# Reading a nanobody interface with a DUF2171 protein

The target is a DUF2171 domain-containing protein from Deinococcus, possibly a single domain of it.

Target sequence: MESLRAQITEHLQVKDINGEHVGTVDHLDGDQIKLTKSGSPDGQHHYVSLSDVRSADEVAVYLSKTREEVMA

The binder is a nanobody (VHH) of 124 residues.

Starting sequence: QVKLEESGGGLVQAGGSLRLSCAASERDLRVNPMAWFRQAPGAEREFVAVISPFGGRTYYADSVKGRFTISRDNAKVTVYLQMNNLKREDTAVYFCAVTLLAFKTVSPEDVEYWGQGTQVTVSS

Computed backbone of the complex, before any changes:
């Protein structure tokens, strides 16, 4: 988990368990990934818990849940 | 428990080809990068290739670029390694791996699950 935290940086995409786009990383805030407002339909920051992150690479953070489950 | 089942190894003449397969037992691993490593006798296990979830990015060790191709089938959570123009130095046990992180190559420390390995022997 600590290595994963170090790799979650600004501008990474966040993709759900099916590869669907969830948002773009603004920054890591504790155990939450804060997403940018620009991709948000309600004009607010959304958050994704680190506990929902399965993996990461240079392109994206990949989640263990669907976009709907994470945004609910 | 997660199981990685490798297949496709064997004996092949130099210049020949083999295709390795590795199937993961858990569907949720479709969102993990998958990689191949290899270990020759008396050597440390070395990175060969990695592929991102959904197949968007690949990265290869310099020693195999242009000869090996990694691919995956996310629906079956299966990774493949097509090995062409094989050389004697490619002789090794090949290990399938599922990783947490894949930033360029993969460090063995980032591997969460290892396969048992499949022998590839290239004769001259």

The site on the target spans a helix (S3, L4, Q7), the stretch from K15 to G19, a strand and loop from R54 to V59, and strand residues Y62 and L63. Numbering is sequential along each chain and follows no antibody scheme. Below, residues belong to the binder unless marked as the target's.

Every structure and binding effect described here is computed, not measured. Each mutant is compared with the reference, the best design so far.

## CDR2 and the neighbouring loops

Is binding lower or higher after P53->W and R57->N?

Prediction: Much lower. In the reference, P53 rests against target Y62 and R57 forms a salt bridge with target E58. The mutant cannot be placed reliably. Crowding by tryptophan and loss of the positive charge are both plausible causes.

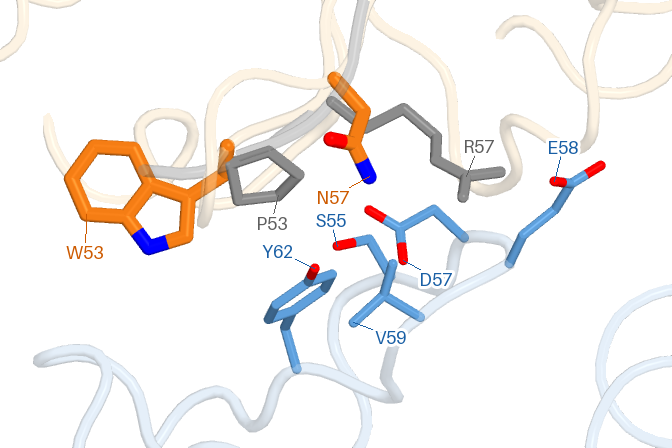
P53->W and R57->N near target E58 and Y62, with old side chains gray, new ones orange and target residues blue. Only one of the repeated predictions is pictured each time, with dashes for its possible hydrogen bonds; the text counts only contacts that most of the models share.

Are D28->Y, F54->H, T99->H and F103->Q likely to make the binder stickier?

Prediction: No, likely far less sticky. D28 and T99 only graze the target, but F54 lies against target N18, G19 and Y62, and F103 against target Q7 and A56 to E58. Both phenylalanines become more polar residues, but without a trustworthy pose no single mutation can be blamed.

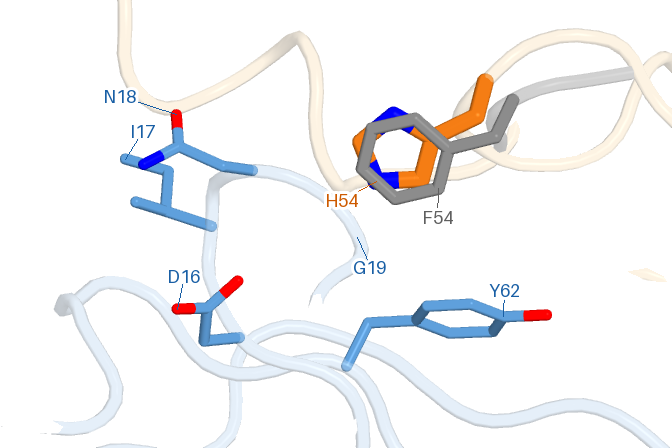
F54->H beside target N18, G19 and Y62.

What's the verdict on N32->I with L100->S?

Prediction: Unfavourable, with weaker binding. Position 32 stays at the fringe of target R54 and S55. S100 keeps the backbone hydrogen bond to target A56 and adds contact with target S55, but R30 stops packing against target I17, which may contribute. The starting design remains the reference.

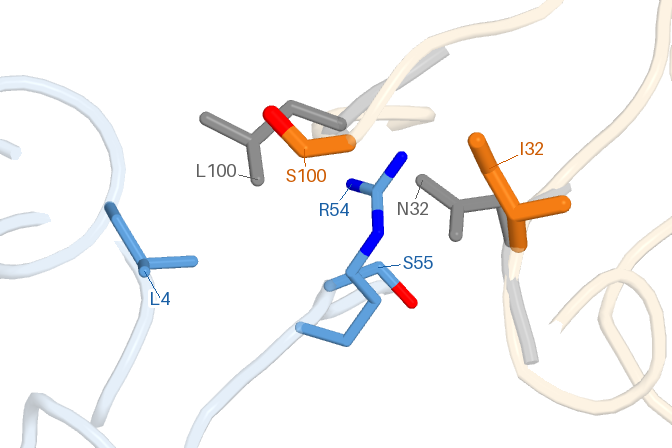
L100->S and N32->I near target L4, R54 and S55.

## CDR3 along the target's acidic loop

How does F103->S rate as a modification to binding?

Prediction: Beneficial, most likely. Serine gives up the ring's broad contact and merely brushes target E58. Elsewhere, P33 settles against target S55 and Y59 packs and hydrogen-bonds with target E58, while R57 loses its salt bridge. Removing the ring may let the other loops seat better. This mutant becomes the reference.

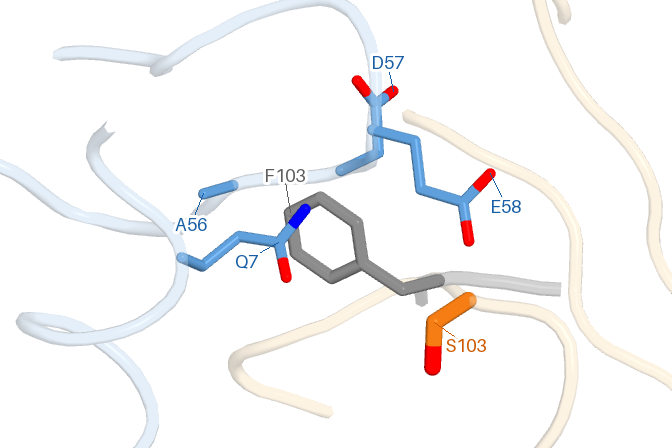
F103->S beside target Q7, A56, D57 and E58.

Do G55->E and A102->W leave affinity intact?

Prediction: No, affinity drops. E55 makes a new salt bridge with target K15. W102 keeps alanine's backbone bond to target A56, adds one to target E58 and leans on target D57. R57 and K104 gain contacts too. The cost may lie in the pairings that disappear: P33 with target S55, and the hydrogen bonds from S52 to target D57 and Y59 to target E58.

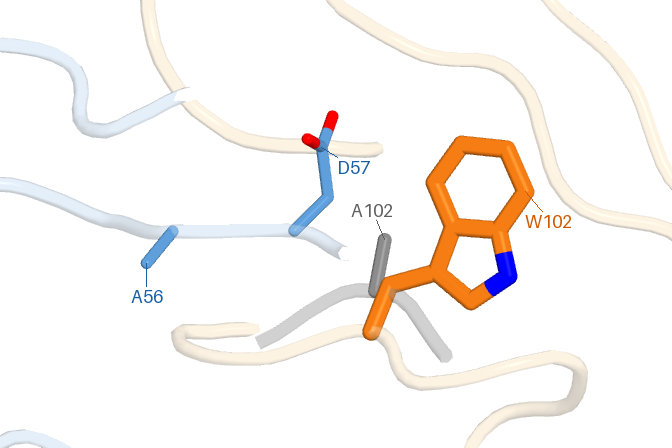
A102->W beside target A56 and D57.

Up, down or flat: binding after A102->W alone?

Prediction: Down. The backbone bond to target A56 persists, and both W102 and R57 engage target D57, but the same P33, S52 and Y59 contacts vanish. Tryptophan alone is harmful in this setting, perhaps because its bulk shifts the neighbouring loops.

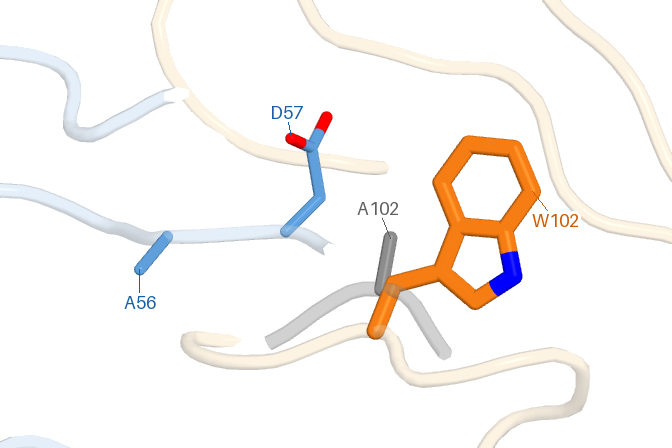
A102->W as a single mutation, with target A56 and D57.

## CDR1 and its partners around target I17 and S55

Is binding lower or higher after R30->G?

Prediction: Lower. R30 lies along target I17 and hydrogen-bonds to its backbone and to target N18. Glycine makes no lasting contact, suggesting that this loop suits a long side chain tipped with hydrogen-bond donors.

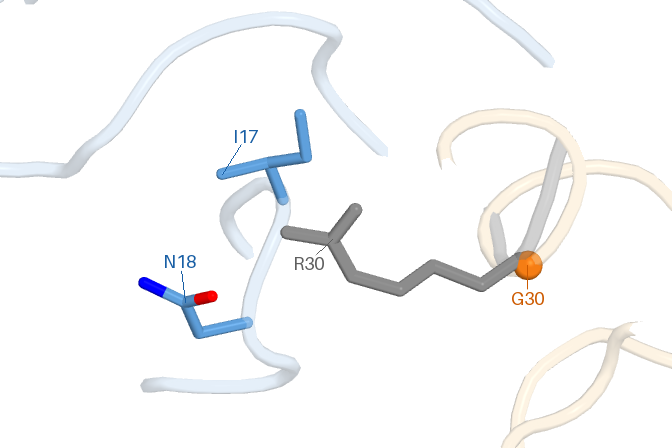
R30->G beside target I17 and N18.

Are V31->A and A102->W likely to make the binder stickier?

Prediction: No, likely less sticky. A31 retains contact with target R54 and the backbone bond to target S55 but lets go of target I17. The P33, S52 and Y59 losses seen with W102 recur, so tryptophan could account for the result.

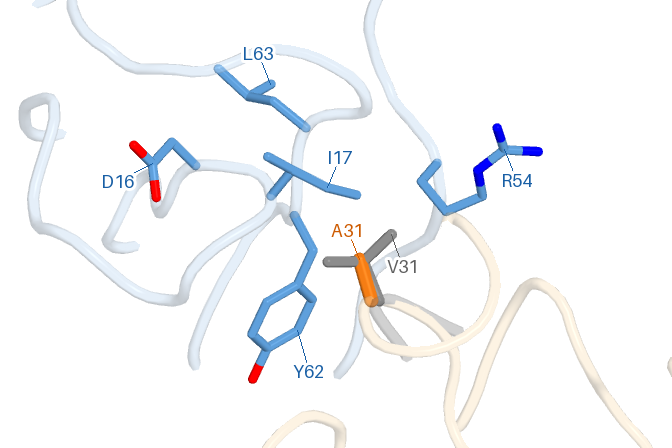
V31->A near target I17, R54 and Y62.

What's the verdict on P33->G with F54->L?

Prediction: Strongly unfavourable, with much weaker binding. G33 scarcely reaches target S55, where proline was packed. L54 keeps target Y62 but loses target N18 and G19, and R30, S52 and Y59 also shed contacts. A flat ring probably covers this patch better than branched leucine, and glycine may loosen CDR1, though the effects cannot be separated.

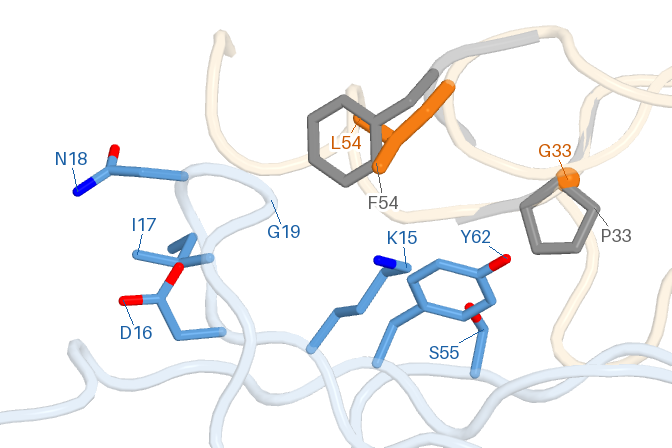
F54->L and P33->G near target N18, G19, S55 and Y62.

How do V31->A and L101->I rate as a modification to binding?

Prediction: Beneficial, most likely. Here A31 keeps target I17 and the backbone bond to target S55, while leaving target R54. I101 covers target S3, L4 and Q7 as leucine did, but leaves target A56. These contacts do not explain the gain. Both mutations join F103->S in the new reference.

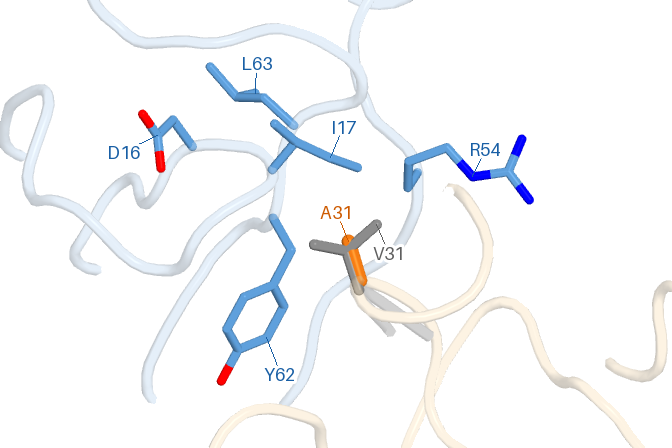
V31->A with target I17, R54, Y62 and L63.

Do R30->K, T99->N, L100->V and S103->F leave affinity intact?

Prediction: No, affinity drops sharply. K30 still bonds to target N18 and touches target I17, but lacks arginine's bond to that residue's backbone. N99 loses a marginal contact, V100 preserves the backbone bond to target A56, and F103 presses on target D57. Meanwhile S52 leaves target D57 and A31 leaves target I17, so the damage may be shared.

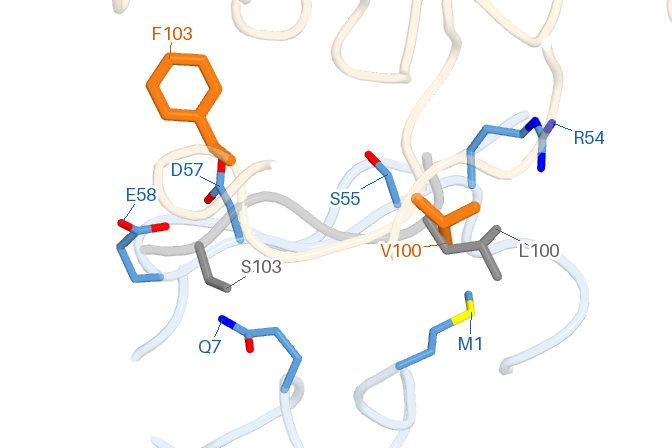
L100->V and S103->F near target Q7, S55, D57 and E58.

Up, down or flat: binding after D28->L, A31->S, T99->H and L100->V?

Prediction: Far down. L28 gains packing against target R54, and S31 trades target I17 for target R54, Y62 and a hydrogen bond to the backbone of target L63. Contacts at 99 and 100 change little. R30 loses its bond to the backbone of target I17 and S52 parts from target D57, which may outweigh the additions.

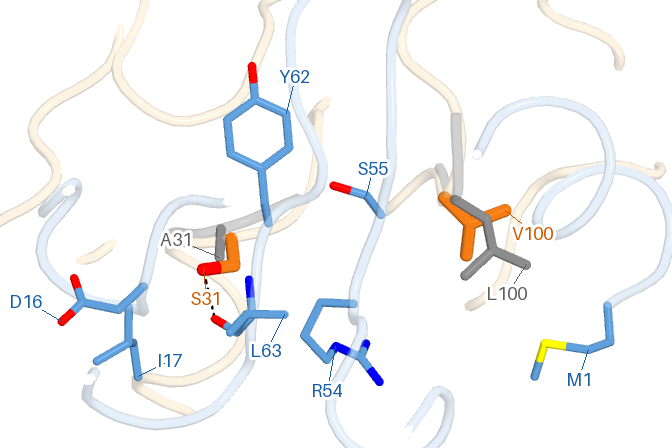
A31->S and L100->V near target I17, R54, Y62 and L63.

## The charged rim and the patch around target Y62

Is binding lower or higher after G55->E, A102->W, K104->R and E112->L?

Prediction: Higher. E55 pairs with target K15, W102 adds packing against target D57, and R104 makes a backbone hydrogen bond to target E58, where lysine had no steady contact. Position 112 stays off the target. Elsewhere, D28 gains a salt bridge with target R54 and I101 reaches target A56, though S52 and Y59 lose some packing.

The first two mutations were unfavourable together earlier, so their effect seems to depend on context, possibly R104, L112 or the inherited A31 and I101. All four enter the reference.

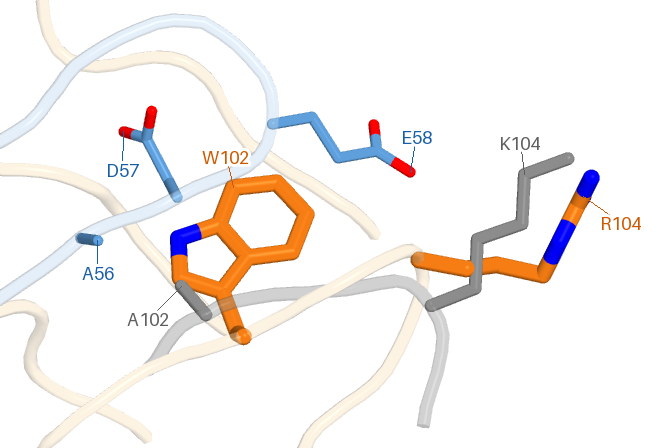
A102->W and K104->R beside target A56, D57 and E58.

Are D28->Q, P53->M, F54->Y and W102->K likely to make the binder stickier?

Prediction: No, likely far less sticky. No dependable pose emerges. The mutations remove the charge facing target R54 and the ring on target D57, and enlarge both residues that meet target Y62. Any of these could matter.

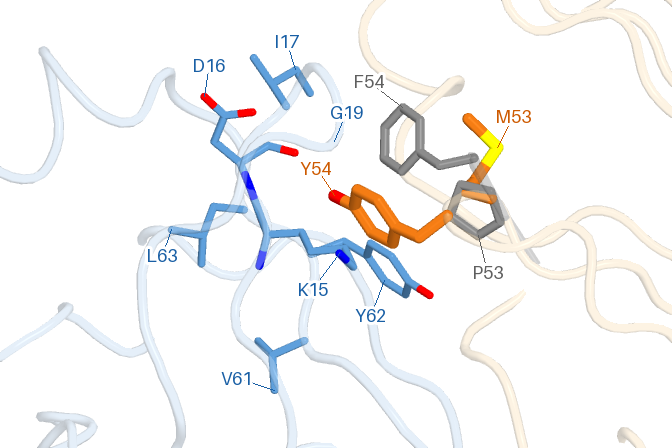
F54->Y and P53->M, laid onto the reference pose, near target G19 and Y62.

What's the verdict on D28->Y alone?

Prediction: Strongly unfavourable, with much weaker binding. Tyrosine rests against target R54 but loses aspartate's salt bridge and backbone hydrogen bond. A31 also slips off target I17, and R57 pairs with target D57 as S52 loses its bond there. A small acid appears to suit the target's arginine better than a neutral ring.

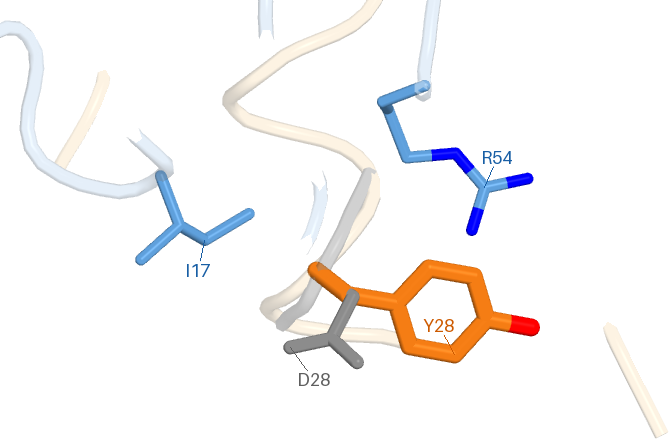
D28->Y beside target I17 and R54.

How do P33->V, F54->K, R57->V and L100->F rate as a modification to binding?

Prediction: Very harmful, most likely. In the reference these positions meet target S55, the Y62 patch, E58 and V59, and L4 and A56, respectively. The mutant has no reliable placement, so causes are tentative: K54 puts a positive charge near target K15, and V57 cannot form a salt bridge.

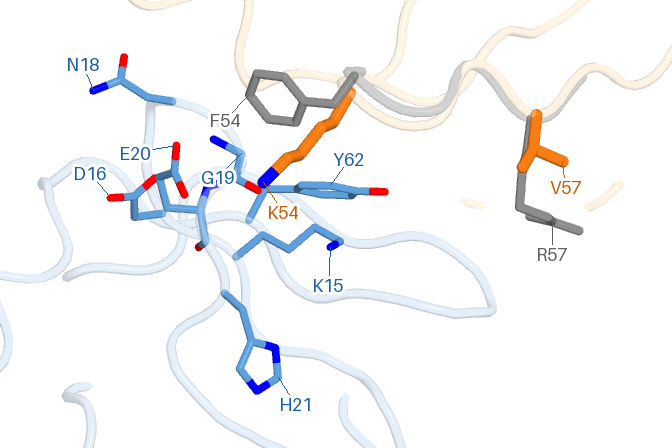
F54->K and R57->V, laid onto the reference pose, near target K15, G19 and Y62.

## The whole interface

The best design carries V31->A, G55->E, L101->I, A102->W, F103->S, K104->R and E112->L. It is predicted to bind far better than the start, with a confidently modelled interface.

Final sequence: QVKLEESGGGLVQAGGSLRLSCAASERDLRANPMAWFRQAPGAEREFVAVISPFEGRTYYADSVKGRFTISRDNAKVTVYLQMNNLKREDTAVYFCAVTLIWSRTVSPEDVLYWGQGTQVTVSS

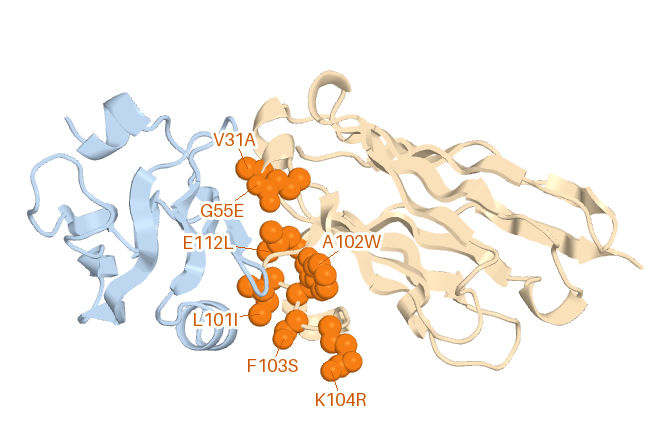
The final complex, target pale blue and binder pale orange, with side chains that differ from the start as orange spheres.

In CDR1, the predictions favour aspartate at 28 facing target R54 and arginine at 30 reaching target I17 and N18, each supported by a single mutation. Compact A31 and P33 complete the contact with target I17 and S55.

In CDR2, they favour S52 bonding to target D57, P53 and aromatic F54 against target Y62, and complementary charges: E55 for target K15 and R57 for target E58. This advice rests on modelled contacts and combined mutations.

In CDR3, they favour backbone bonds from 100 and 102 to target A56 and from 104 to target E58, aliphatic side chains at 100 and 101 against the target's helix, and small serine over phenylalanine at 103. Tryptophan at 102 succeeds only alongside the other final mutations.

The predictions argue against replacing F54, enlarging P53, stripping R30's side chain, or trading D28's charge for bulk.